The site on mouse 5-formyltetrahydrofolate cyclo-ligase poses a mixed chemical problem: a binder has to cover aromatic side chains while accommodating lysines, arginines and polar loop backbone. The binder here is a three-helix minibinder of 77 residues. All structures and binding outcomes are computed predictions, untested by experiment.

Target sequence: AAVTVNSAKRGLRAELKQRLRALSAEERLRQSLLLTQKVIAHNQYQNSKRISIFLSMQDEVETEVIIKDIFKQGKICFIPRYQFQSNHMDMVRLTSSEEIALLPKTSWNIHQPGEGDVREEALSTGGLDLIFLPGLGFDKDGNRLGRGKGYYDTYLKRCVQHQEVKPYTMALAFKEQICPQIPVDEHDMKVDEVLYEDSPAS

Starting binder: GELERYRRKVRRMIKQAQKMVREVIADADDEDRPKFEGLLQKLKDLLVALERADLAGLERIRKMVLDVFYNVAPLTS

Binder helix 3 initially lies against target Y82, F84 and W108 and ends beside target K149 and Y151. Helix 1 also meets target F84, while acidic residues around the following loop face target R10, K17 and R21. Each variant is made from, and compared with, the parent, meaning the best design so far. Substitutions always refer to the binder.

## Variant 1: E31D/L66V

The predicted effect of E31D/L66V is neutral for binding. Binder D31 keeps the salt bridge to target R21 despite its shorter reach. The smaller V66 retains target E115 but loses F84, which binder V65 now touches, perhaps compensating. The parent stays.

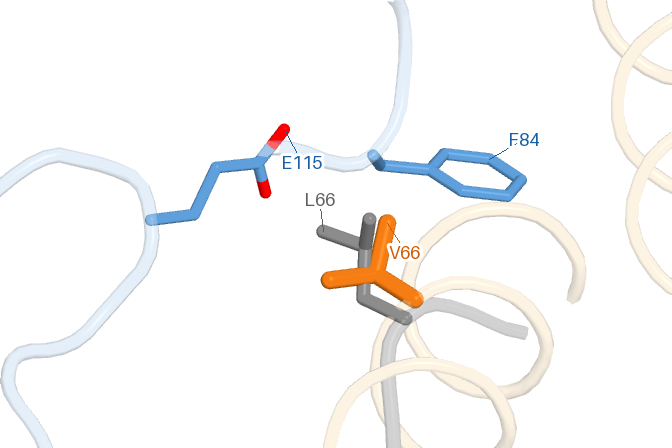
L66V beside target F84 and E115, with the old side chain gray, the new one orange and target residues blue. Each close-up shows one of several predicted models, with close polar atoms joined by dashes; the discussion ignores those that don't recur across predictions.

## Variant 2: E31K/L66H

For E31K/L66H, predicted binding moves in neither direction. Reversing the charge at binder position 31 removes its contact with target R21, while binder H66 covers target F84 and E115 as leucine does. The lost salt bridge appears dispensable here. Neither substitution is kept.

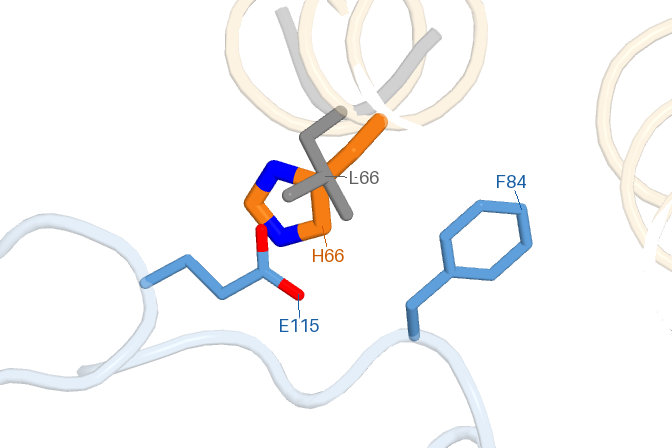
L66H with target F84 and E115.

## Variant 3: Q16V/D29F

The Q16V/D29F substitutions are neutral with respect to predicted affinity. Binder V16 touches target F84 and Q85 without glutamine's hydrogen bonds to their backbone. Position 29 trades its salt bridge to target K17 for packing along K17, Q18 and R21. Added surface contact may offset the polar losses, and the parent stands.

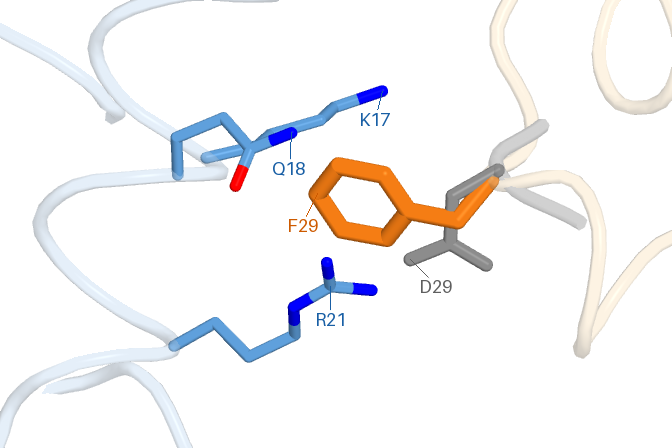
D29F with target K17, Q18 and R21, the old binder overlaid on the new pose.

## Variant 4: D29W/L66I

D29W/L66I has a neutral effect on modelled binding. Binder W29 rests against target K17 and R21, giving up aspartate's salt bridge, and I66 preserves leucine's contacts with target F84 and E115. The binder loop seems to accept a large ring without net benefit. The pair is not carried forward.

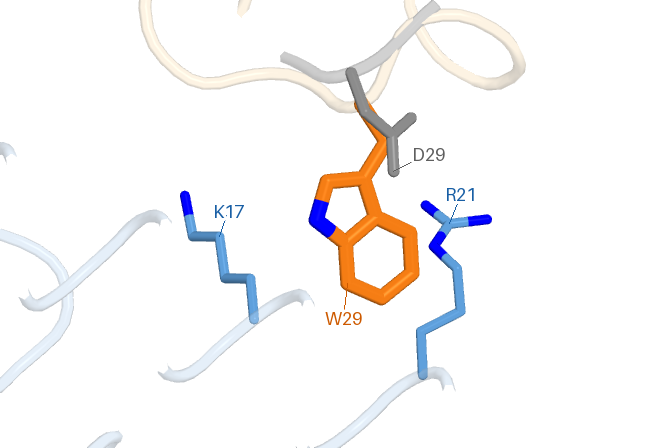
D29W with target K17 and R21, the old binder overlaid on the new pose.

## Variant 5: A73Q/T76K

With A73Q/T76K, predicted binding goes sharply downward, and the binder cannot be placed reliably. In the parent, which is retained, A73 sits against target Y82 and Y151, and T76 forms backbone hydrogen bonds with target G148 and K149. Glutamine might crowd the tyrosines, or lysine might repel target K149, but the two effects cannot be separated.

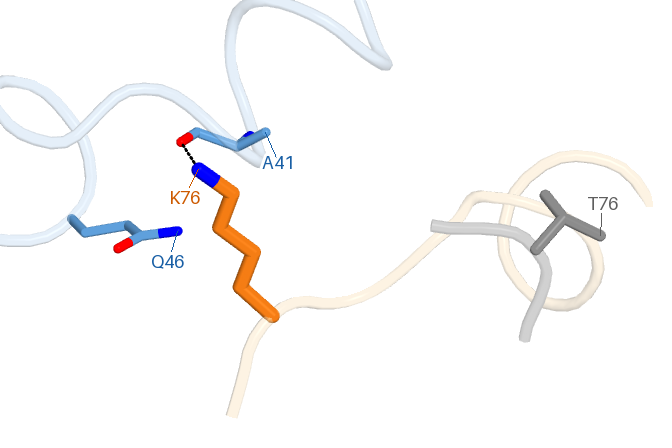
T76K with target A41 and Q46, the old binder overlaid on the new pose.

## Variant 6: E31Y/F36Y

The E31Y/F36Y substitutions greatly enhance predicted affinity. Binder Y31 lies against target R21, whose salt bridge passes to binder D32. Binder Y36 reaches target W108, whereas phenylalanine has no consistent partner, and binder D67 gains a hydrogen bond to the backbone of target S107. Tyrosine's ring suits both arginine and tryptophan, so either substitution could contribute. This variant becomes the parent.

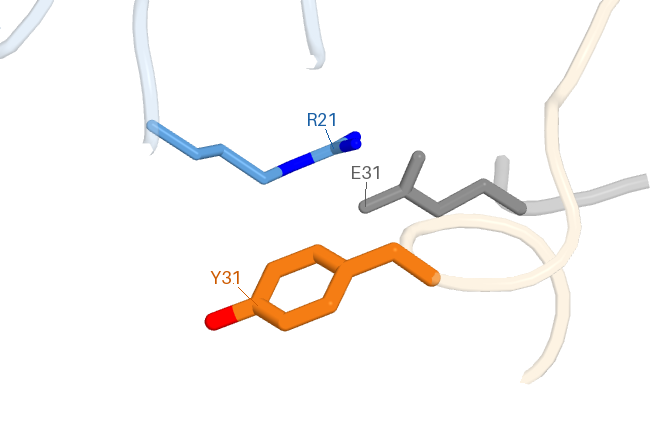
E31Y beside target R21.

## Variant 7: M13I/D32E

The predicted effect of M13I/D32E is slightly unfavorable for binding. Binder I13 still touches target F84. E32 keeps the salt bridge to target K17 but loses the one to R21, suggesting that the longer acid fits less well between them, although the isoleucine may also matter. The parent is unchanged.

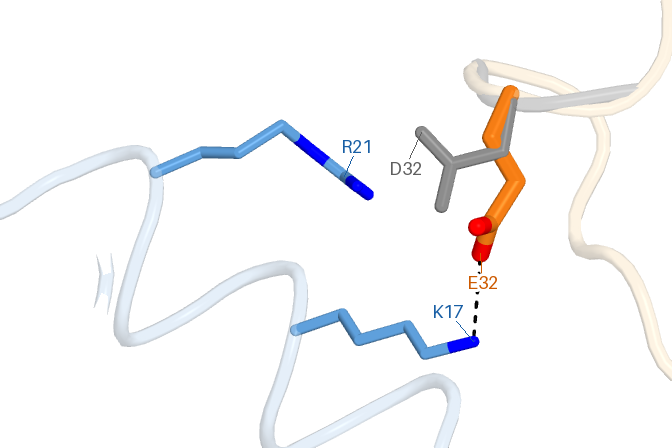
D32E with target K17 and R21.

## Variant 8: A17Y/F69S

A17Y/F69S sends predicted binding steeply downward and leaves the binder's position uncertain. In the parent, A17 meets target F84 and F69 spans target Y82, Q83 and F84. Tyrosine may overfill the alanine's space, while serine would remove a broad nonpolar surface from the same patch. Both are dropped.

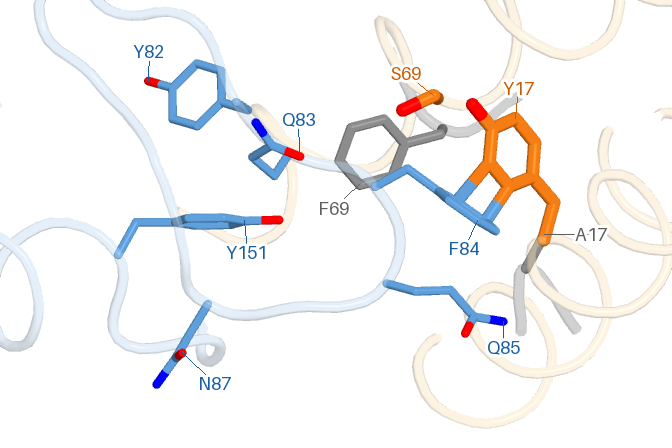
F69S and A17Y with target Y82, Q83, F84, Q85, N87 and Y151.

## Variant 9: F69I/N71M

The F69I/N71M substitutions greatly reduce predicted affinity, and no dependable model of the complex emerges. Isoleucine lacks the flat ring that covers target Y82 through F84. Methionine cannot reproduce binder N71's hydrogen bonds to target T106, S107 and the W108 backbone. Disturbing both patches at once may be the cause. The parent stays.

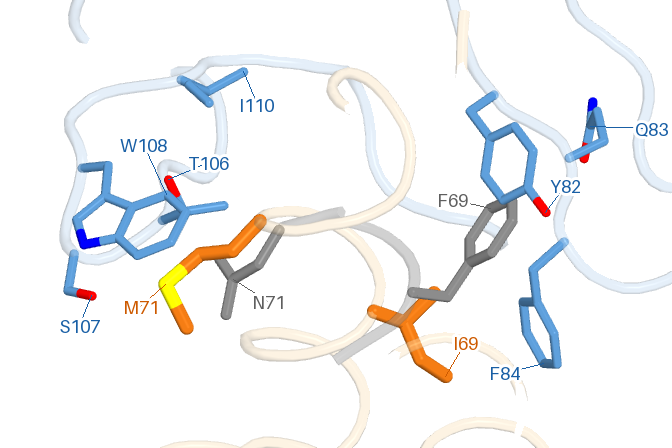
N71M and F69I with target Y82 through F84, T106 through W108, and I110.

## Variant 10: Y31H/L75A

Y31H/L75A is strongly unfavorable for modelled binding and is not kept. In the parent, Y31 contacts target R21, and L75 contacts target M57 and W108. Both replacements are smaller, but the resulting pose is too uncertain for its contacts to explain the decline or assign it to either substitution.

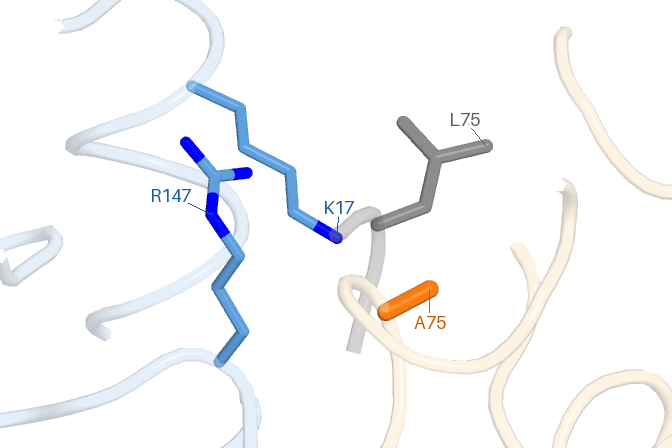
L75A with target K17 and R147, the old binder overlaid on the new pose.

## Variant 11: F69H/P74V

For F69H/P74V, predicted binding shows no clear shift. Binder H69 stays against target F84 and exchanges the Y82 and Q83 contacts for a hydrogen bond to the target Q85 backbone. V74 covers target M57, Y82 and I110, as proline does. A polar ring seems adequate at position 69 in this pairing, and the parent stands.

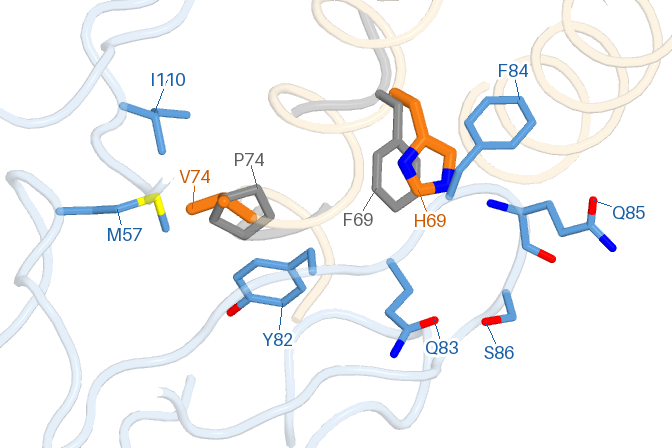
F69H and P74V with target M57, Y82 through S86, and I110.

## Variant 12: M20F/P74V

The M20F/P74V substitutions slightly enhance predicted affinity. Binder M20 has no lasting target contact, but F20 reaches target K149, plausibly laying its ring along the lysine's hydrocarbon chain. V74 again keeps proline's partners, while binder D29 and D32 lose salt bridges to target R21. The new ring may explain the gain, though it is not tested alone. Both substitutions enter the parent.

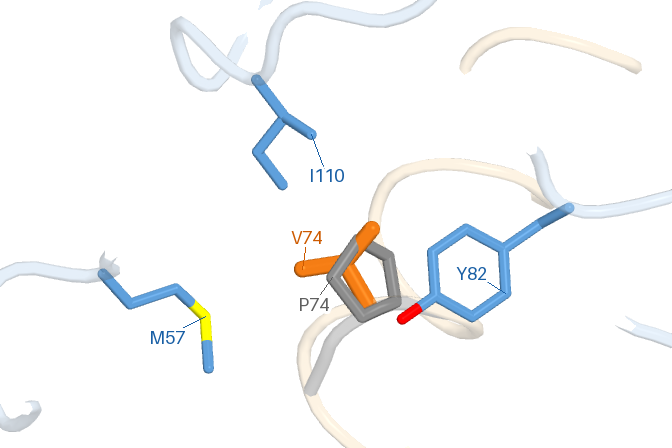
P74V with target M57, Y82 and I110.

## Variant 13: D27E/L39E

The computed effect of D27E/L39E is neutral for binding. Binder E27 maintains the salt bridge to target R10. E39 still touches target W108, perhaps because its methylene groups replace part of leucine's nonpolar surface. Neither is carried forward.

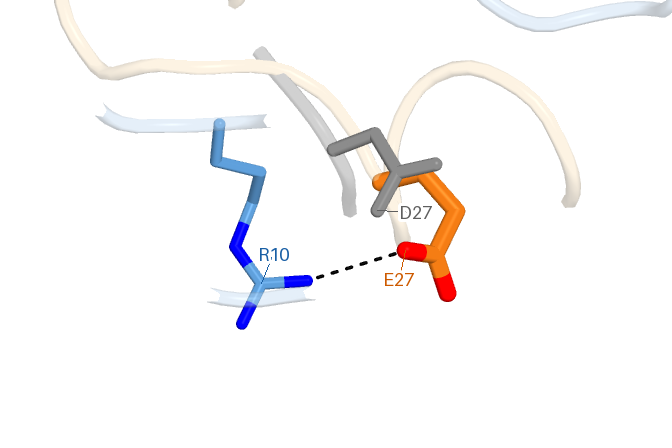
D27E beside target R10.

## Variant 14: N71D/V74W

With N71D/V74W, the predicted direction of binding is downward. Binder D71 keeps the hydrogen bonds to target T106 and S107. W74 retains target Y82 and I110, loses M57, and reaches P80 and Q112, while binder L39 leaves target W108. The bulky ring may shift the fit, or the new charge may be costly to bury. The parent is retained.

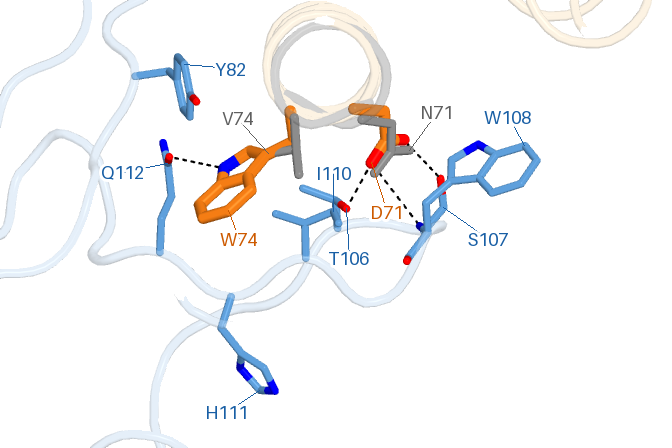
V74W and N71D with target Y82, T106 through W108, and I110 through Q112.

## Variant 15: E23D/S77Y

The E23D/S77Y substitutions leave expected affinity about the same. The shorter binder D23 loses the salt bridge to target K149 and only grazes it. Y77 gives up serine's hydrogen bond to target Y82 but bonds to target E60, R147 and the G135 backbone. Losses, including binder Y70's contacts with target Y82 and Q112, may cancel these gains. The parent stays.

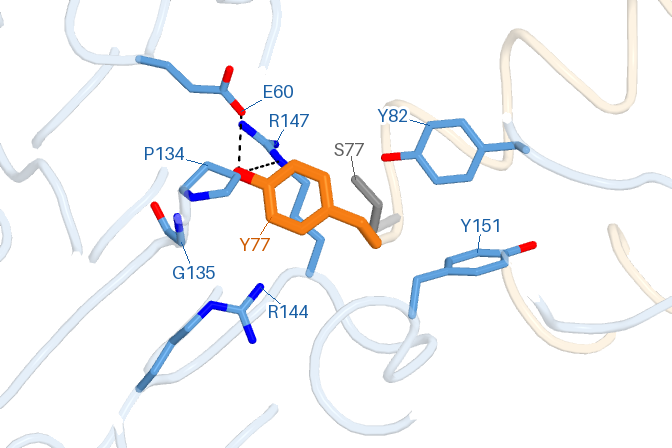
S77Y with target E60, Y82, P134, G135, R144, R147 and Y151.

## Variant 16: F69D/L75E

F69D/L75E is predicted to be unfavorable for binding. Binder D69 keeps target F84 and hydrogen-bonds to Q85, but no longer covers Y82 or Q83. E75 remains against target M57 and W108. Carboxylates are costly to strip of water, which may explain their poor showing beside these largely nonpolar residues. Both are dropped.

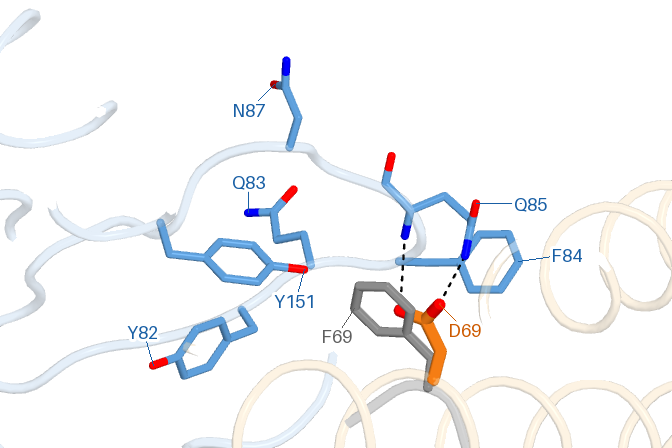
F69D with target Y82, Q83, F84, Q85, N87 and Y151.

## Variant 17: D27Y/N71I

D27Y/N71I moves modelled binding neither up nor down. Binder position 27 exchanges its salt bridge to target R10 for contact with target G148. I71 loses the hydrogen bonds to target T106 and S107 but fits against T106 and W108, suggesting that nonpolar contact can stand in for them. The parent is unchanged.

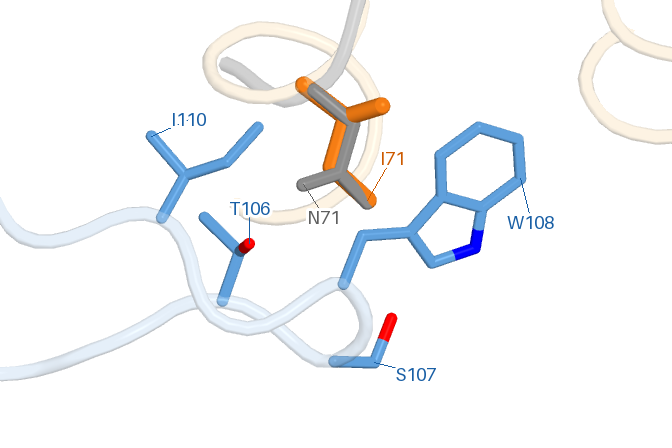
N71I with target T106, S107, W108 and I110.

## Variant 18: Y70I/L75A

The Y70I/L75A substitutions enhance predicted affinity. Binder I70 keeps target Q112 and trades Y82 for T106, while A75 only brushes target M57, W108 and R147. Smaller side chains may let helix 3 settle better, though the contacts do not establish this. L75A also appears in variant 10, so that decline evidently depends on Y31H or the surrounding sequence. Both substitutions are kept.

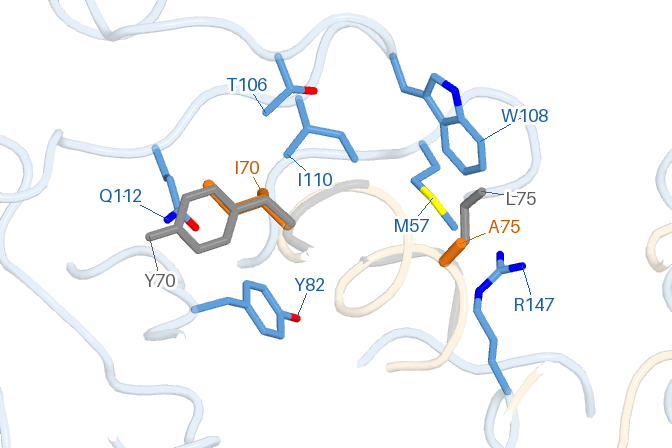
Y70I and L75A with target M57, Y82, T106, W108, I110, Q112 and R147.

## The resulting design

Variant 18 is the best design overall, with predicted binding far better than the start and a confidently modelled interface. It carries M20F/E31Y/F36Y/Y70I/P74V/L75A.

Final binder: GELERYRRKVRRMIKQAQKFVREVIADADDYDRPKYEGLLQKLKDLLVALERADLAGLERIRKMVLDVFINVAVATS

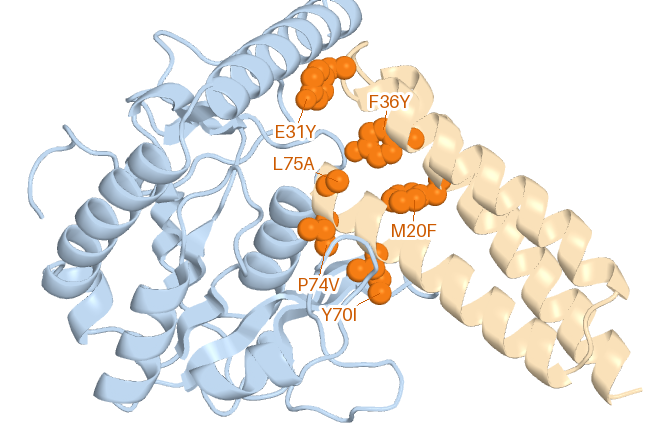
The whole final complex, with the target pale blue, the binder pale orange and side chains that differ from the start as orange spheres.

## What this target wants from a binder

The predictions favor a closely fitted, mostly nonpolar helix 3. On the binder, that means a ring at 69 against target F84, a small residue at 73 beside target Y82 and Y151, and compact valine or proline at 74 against target M57, Y82 and I110. Isoleucine at 70 with alanine at 75 is favored as a pair. Binder N71 hydrogen-bonds to target T106 and S107, although isoleucine is tolerated, and binder T76 and S77 pair with the target backbone at K149 and R147.

Around this core, binder positions 13, 16, 17 and 66 enclose target F84. The favored designs meet the target's basic residues with both rings and acids: binder F20 and Y31 lie against target K149 and R21, and binder E23, D27 and D32 pair with target K149, R10 and K17. Individual salt bridges are often replaceable. Binder Y36 arrives with Y31 but has no regular target contact in the final model.

The predictions disfavor long polar residues at binder positions 73 and 76 together, acids at 69 and 75 together, tryptophan at 74 with aspartate at 71, and histidine at 31 with alanine at 75. Every variant lacking a ring at 69 also fares worse. Because all substitutions come in pairs, these are best read as combinations to avoid.